Designing a nanobody against a bacterial SET domain lysine methyltransferase

The target was a bacterial SET domain-containing protein-lysine N-methyltransferase.

Target sequence: MPKPKIFTESDFDVRPSTIKGAGQGLFAKTHIREEDTIGYYTGEVIDENAFHDPERPFSAYVLWVCRTHIIIGEGPKANYTRYINHSDEPNAFLVVSHRWKSARFEALCDIAPGEEIFFNYGEDYWE

Starting nanobody, numbered sequentially: QVQLVESGGALVQPGGSLRLSCAASGFTFSIYAYRWYRQAPGKEREWVAGMFVIGGHTSYEDSVKGRFTISRDDARNTVYLQMNSLKPEDTAVYYCNVYSRGNYWGQGTQVTVSS

Backbone model:
């Protein structure tokens, strides 16, 4: 069995989503196999008190890992995974780890070059 | 046109219960979180409870833990705040908040806890 591939930003294109009104989307440039790790969601890390401050500036790029680790996909630490949009017919899924304080996207099925990558917002897997 | 409509605020005795509702409509974008805030007279608005859609995780401000419960009806796009063992200190206007492609606020519903 081949080893899971490690992807980088050069393996993806960011361009308008195939979902009307969704803004930018993330597209594969290479074949991604079922269960491959697409990437880790990164950015500014804040705690729940900071997130719930009514004066905190809004961001559309938010991912909750735990009370002390909420990832805001903004700034220089953010990466390409911030562009993965929601679909009811996803080809990726979110895996969240309290232990590693991380969130990553994995492929649900093979993803061909040129396909947009989607996950179902509201469904996630824990390890 | 996004709308948030809170309901359920009332006058209750200390130790009583209320269930607040917040009906959300007009959202065409992903909702990241549902939250409840409150503001007592002369005080700043403060966070009370939240639920992140991913993971379904709930969290609460310390003074309400064990007494208040946030929940959601996915089919109706409605979020609730069940408030038990109410105290005079819980007297406030309660605001629903939806975190989506913006911060969306309701108009508020008054809860008064008094003898």
């Amino acid at each position: 069995m081949p080893k899971p591939k490690i992807f980088t930003e050069s393996d993806f294109d960011v361009r308008p989503s195939t979902i009307k009104g969704a803004g930018q989307g993330l597209f594969a440039k290479t074949h991604i196999r079922e269960e491959d790790t697409i990437g880790y969601y990164t950015g500014e890390v804040i705690d729940e008190n900071a997130f719930h401050d009514p004066e905190r500036p809004f961001s559309a790029y938010v991912l909750w890992v735990c009370r002390t680790h909420i990832i805001i996909g903004e700034g220089p630490k953010a990466n390409y995974t911030r562009y993965i949009n929601h679909s009811d017919e996803p080809n990726a899924f979110l895996v969240v780890s309290h232990r590693w304080k991380s969130a990553r996207f994995e492929a649900l099925c093979d993803i061909a070059p040129g396909e947009e990558i989607f996950f179902n917002y509201g469904e996630d897997y824990w390890e | 046109q996004v709308q948030l409509v809170e309901s359920g605020g009332a006058l209750v005795q200390p130790g009583g219960s209320l269930r607040l509702s917040c009906a959300a409509s007009g959202f065409t974008f992903s909702i990241y979180a549902y939250r409840w805030y409150r503001q007592a007279p002369g005080k700043e608005r403060e966070w009370v409870a939240g639920m992140f859609v991913i993971g379904g995780h709930t969290s609460y401000e310390d003074s309400v833990k064990g007494r208040f419960t946030i929940s959601r009806d996915d089919a109706r796009n409605t979020v609730y705040l069940q408030m038990n063992s109410l105290k005079p200190e819980d007297t406030a206007v309660y605001y629903c908040n939806v975190y989506s492609r913006g911060n969306y606020w309701g108009q508020g519903t008054q809860v008064t806890v008094s003898s």

All structures and effects described here were computed, not measured, and real binding may differ.

The first mutant carried N103→H in CDR3, where the asparagine only grazed the target's F58. This sequence was predicted to bind far more loosely than the starting design, which served as the reference. It could not be placed reliably on the target, and so faint an original contact does not explain the loss.

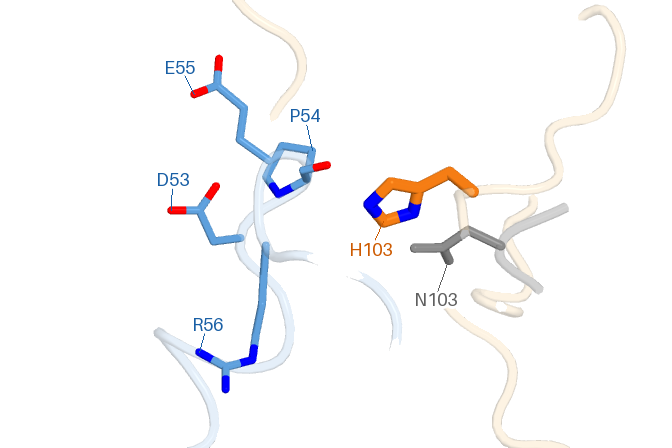
N103→H overlaid on the reference pose near target D53, P54, E55 and R56, with the old side chain gray, the new one orange and target residues blue. Each close-up shows one of several predicted models, with close polar atoms joined by dashes; the text follows the consensus of the predictions, so the two can differ.

F52→T/G55→A changed CDR2. The binder's F52 lay against target F51, H52 and W64, while G55 brushed target D124 and W126. Following these edits, predicted binding was greatly impaired, and the pose became uncertain. Threonine probably covers too little of that aromatic patch, although replacing the flexible glycine could also have strained the loop.

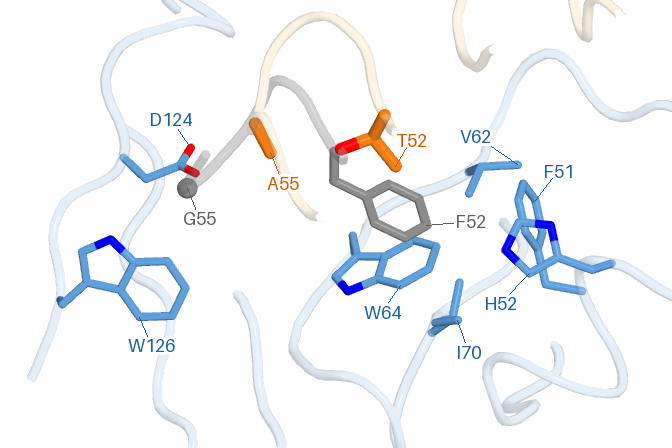
F52→T/G55→A with target F51, H52, W64, D124 and W126.

F52→L/G55→E altered the same ring and neighboring glycine. The pair made for a much worse predicted binder, again without a dependable pose. Leucine is hydrophobic but lacks a flat aromatic face, and glutamate may be repelled by target D124. Neither position was edited alone, so the blame cannot be assigned.

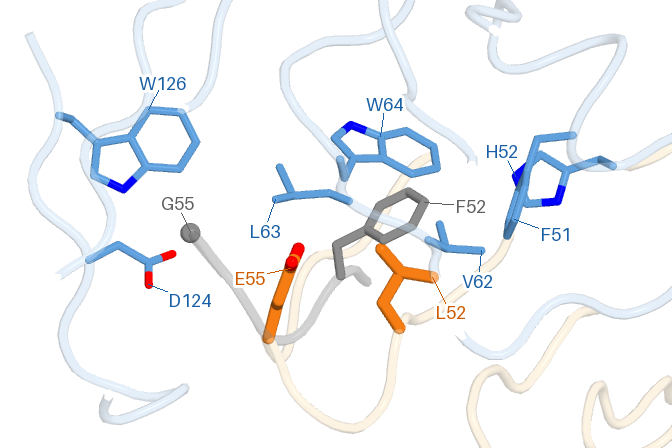
F52→L/G55→E with target F51, H52, W64, D124 and W126.

Y99→M replaced a CDR3 tyrosine that rested on target F51, F58 and V62 and hydrogen-bonded to the backbone of target S59. The predicted effect on binding was negative, and no clear binding mode emerged. A flexible methionine may fit this hydrophobic site less well than a rigid ring with a polar group.

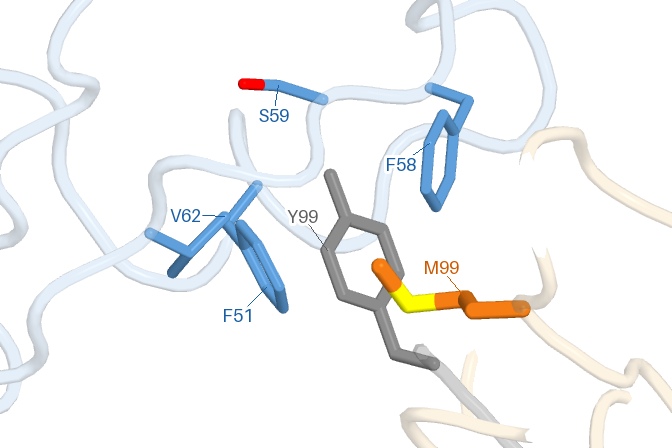
Y99→M with target F51, F58, S59 and V62.

Y32→S/R35→V changed CDR1. Y32 touched target A60 and Y121 and hydrogen-bonded to the A60 backbone. R35 lay along target H52, hydrogen-bonding to it and to the backbone of target F51. The variant was predicted to perform far worse than the reference, and its placement was unreliable. Both replacements were shorter, so either could have left a gap.

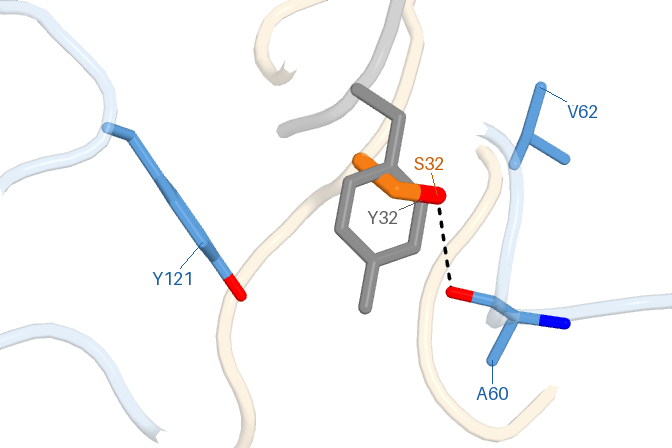
Y32→S with target A60, V62 and Y121.

S30→D/R35→A put an acid at a CDR1 serine touching target Y121 and cut back the arginine bonded to target F51 and H52. This sequence was expected to bind far more loosely, and its pose was unresolved. Alanine cannot supply the arginine's hydrogen bonds, though the aspartate may also have contributed.

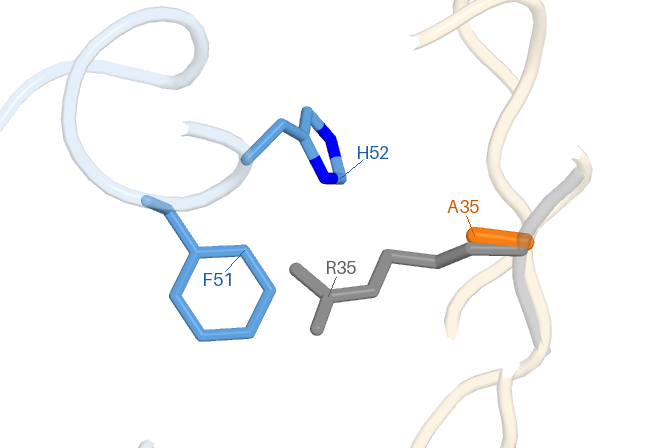
R35→A overlaid on the reference pose beside target F51 and H52.

R35→S changed only the arginine that reached target F51 and H52. Following the edit, the complex showed severely impaired predicted binding and no trustworthy pose. Serine can form hydrogen bonds but is probably too short to reach these partners.

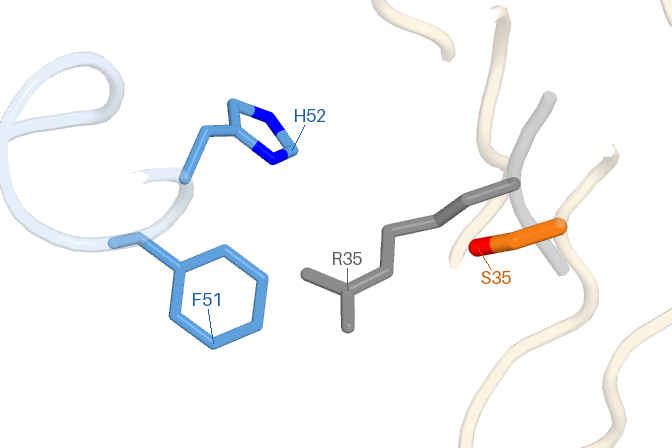
R35→S with target F51 and H52.

R35→V placed a small, branched hydrophobe at the same contact with target F51 and H52. It made for a much worse predicted binder, whose position was uncertain. Valine therefore did great harm without Y32→S, and the earlier double mutant says little about position 32.

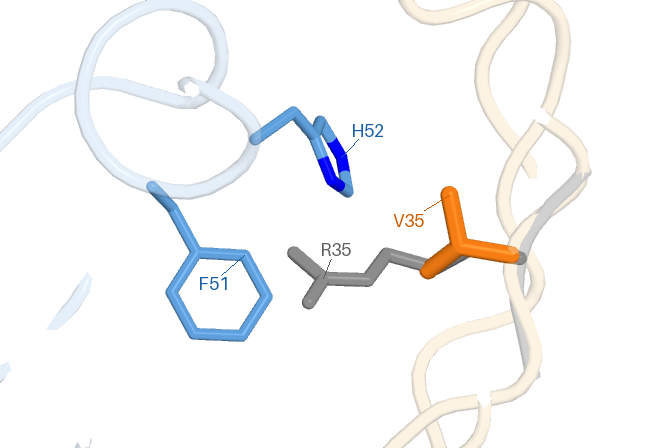
R35→V overlaid on the reference pose beside target F51 and H52.

Y99→S/R101→E removed the ring resting on target F51, F58 and V62, and reversed the charge of a CDR3 arginine hydrogen-bonded to the backbone of target A22. The predicted effect was negative, with no reliable pose. Serine would leave the hydrophobic site largely empty, and glutamate cannot donate arginine's hydrogen bond, but the edits were not separated.

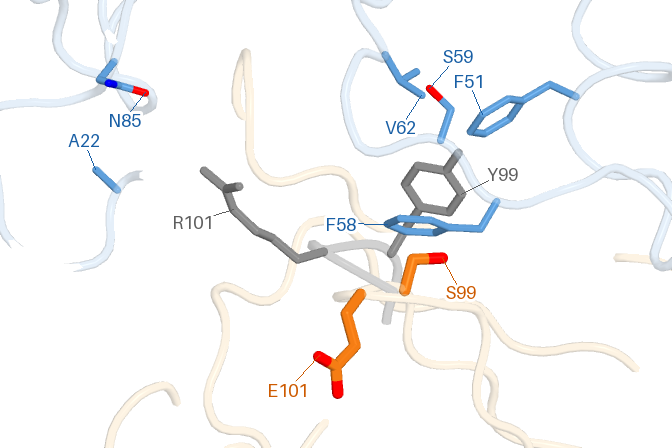
Y99→S/R101→E with target A22, F51, F58, S59 and V62.

Y99→F kept the ring against target F51, F58 and V62 but removed the hydroxyl that reached the target's S59 backbone. The variant was predicted to perform far worse than the reference and could not be positioned with confidence. A ring of this size apparently needed its polar tip here. The contacts do not explain why phenylalanine fared worse than methionine.

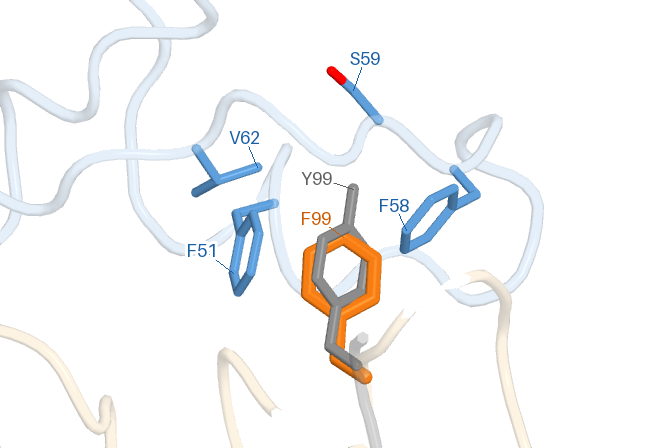
Y99→F with target F51, F58, S59 and V62.

R35→L offered a larger hydrophobe in place of the arginine bonded to target F51 and H52. This sequence was predicted to bind far more loosely, again with an uncertain pose. Since serine, valine and leucine had each been damaging alone, the site probably needs both arginine's reach and its hydrogen-bond donors.

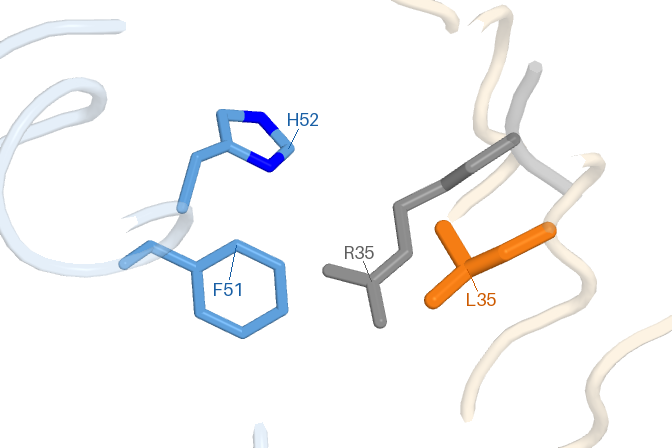
R35→L with target F51 and H52.

I54→P replaced a CDR2 isoleucine touching target Y121 and D124. Following the edit, predicted binding improved, and this mutant became the reference. The proline kept the contact with Y121 but left D124. Binder Y32 gained target F58 and binder F52 gained target V62, while binder S30 and V53 left Y121 and R101 lost its bond to target A22. Binder K65 also came near the like-charged target R67. Proline may have stiffened the loop in a shape that seated the aromatic residues well enough to outweigh these costs.

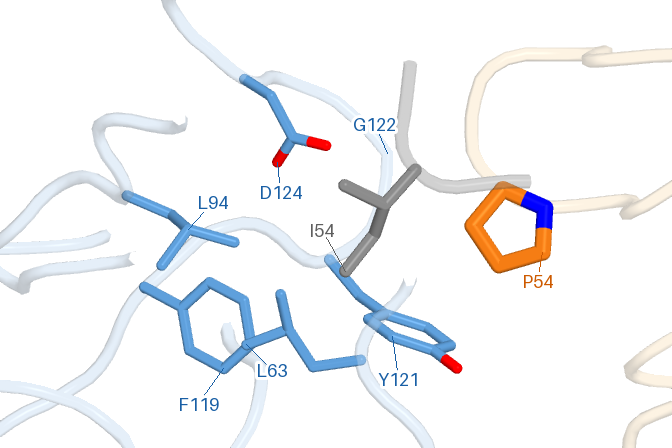
I54→P with target L63, F119, Y121, G122 and D124.

R101→P replaced the CDR3 arginine, which by then only skimmed target F58. It made for an essentially unchanged predicted binder and was not kept. Proline touched F58 just as lightly, suggesting that the arginine's charge was dispensable in this pose.

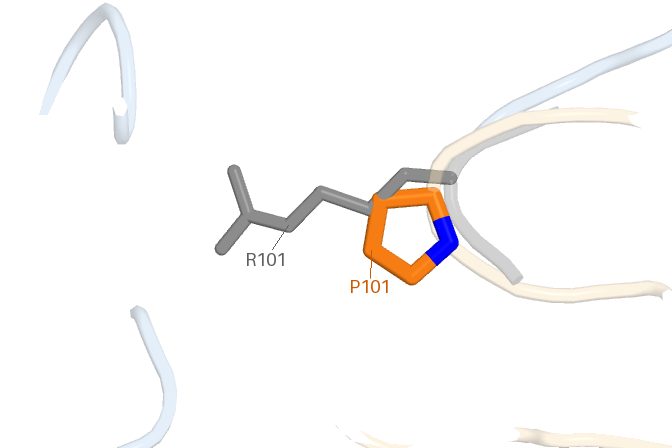
R101→P with the old binder overlaid on the new pose and no target residue close enough to be drawn.

Y99→W enlarged the ring that lay on target F51, F58 and V62 and bonded to the target's S59 backbone. The predicted effect was positive, and the mutant became the reference. The pose shifted, and tryptophan touched all of these residues without the hydrogen bond. Binder S59 settled against target E48 and R101 against target F58, while binder Y37 no longer leaned on target H52. The broader ring may have compensated for the missing bond in a way phenylalanine could not, although phenylalanine was tried before I54→P.

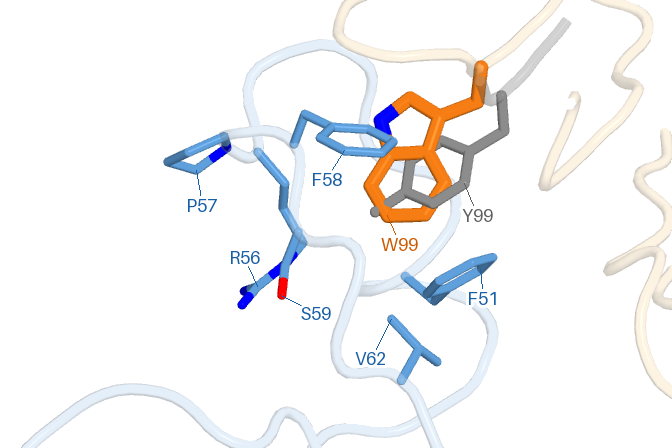
Y99→W with target F51, F58, S59 and V62.

Y32→L/W99→Y replaced the CDR1 ring, then touching target F58 and A60, and restored tyrosine where tryptophan met target F51, F58, S59 and V62. The variant was predicted to outperform the reference and took its place. L32 only brushed target S59, A60 and Y121, while Y99 lay on F51 and F58 and regained the backbone bond. Binder W47 gained target N49, and R101 eased away from F58. This design differed from the earlier I54→P reference only by Y32→L, so leucine appears helpful alongside Y99, perhaps by relieving crowding. Whether tyrosine beats tryptophan alongside L32 was not tested.

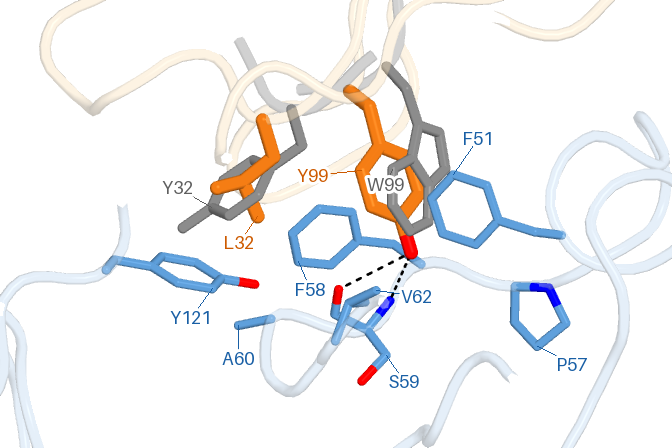
Y32→L/W99→Y with target F51, F58, S59, A60, V62 and Y121.

P54→F/T58→Y put rings in CDR2, replacing the proline against target Y121 and a threonine that grazed target E48. This sequence was predicted to bind more loosely and was set aside. F54 still met Y121, but Y58 found no lasting partner. Binder L32 gained target F58, W47 moved from target N49 to E48, and binder S59 stopped resting on E48. Either a more flexible loop or the bulk at position 58 could have been responsible.

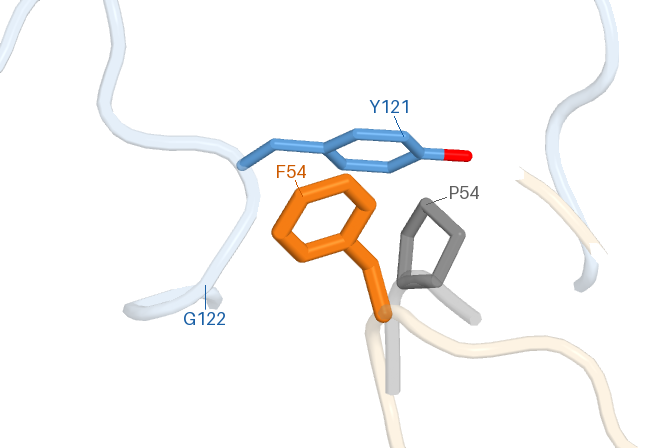
P54→F with target Y121 and G122.

R101→V replaced an arginine in faint contact with target G21 and F58. Following the edit, predicted binding was impaired, and the reference stood. Valine still grazed F58, but the pose shifted. Binder L32 and Y99 gained target V62, while binder W47, F52 and S59 lost close contact with target N49, F51 and E48, respectively. Since proline had been tolerated in an earlier reference, altered loop shape seems a likelier cause than lost charge.

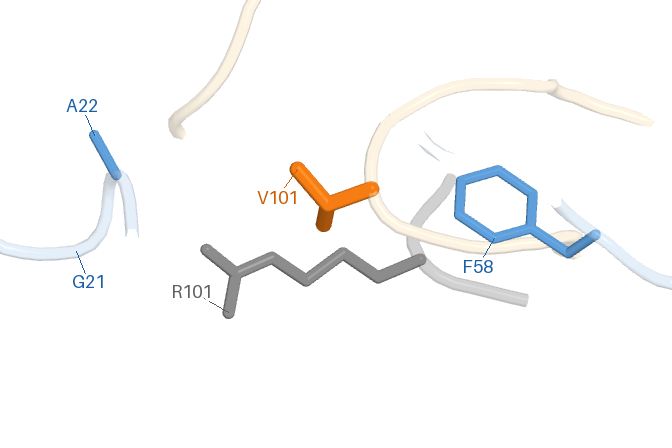
R101→V with target G21, A22 and F58.

The best design carried Y32→L/I54→P, with position 99 back at tyrosine. It was predicted to bind far better than the start, and its interface was modelled with confidence.

Final sequence: QVQLVESGGALVQPGGSLRLSCAASGFTFSILAYRWYRQAPGKEREWVAGMFVPGGHTSYEDSVKGRFTISRDDARNTVYLQMNSLKPEDTAVYYCNVYSRGNYWGQGTQVTVSS

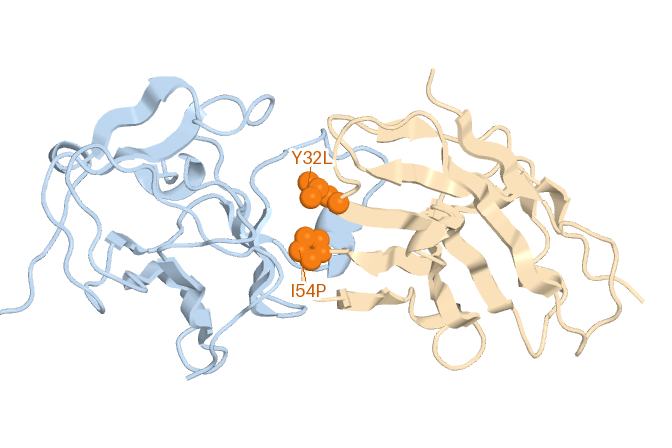
The final complex, with the target pale blue, the binder pale orange and side chains differing from the start as orange spheres.

The predictions favor a binder that surrounds the target's helical F51 and H52 and covers nearby F58, V62 and W64. At binder position 35 they favor arginine, which hydrogen-bonds to H52 and the F51 backbone. At 99 they favor tyrosine bonded to the target's S59 backbone, or tryptophan with its broader face. Binder F52, lying on target F51, V62 and W64, looks worth keeping, although it was only ever changed together with G55.

Around this core, the predictions favor proline at binder 54 against target Y121 and leucine at 32. The supporting contacts were never edited: binder Y37 with target H52 and P54, W47 with target N49 and H52, H57 with target W64, S59 with target E48, and W105 with target P54.

The predictions argue against short or purely hydrophobic residues at 35, methionine or phenylalanine at 99, and paired rings at 54 and 58. They also disfavor valine at 101 and histidine at 103, so even CDR3 positions that hardly meet the target should be edited with care.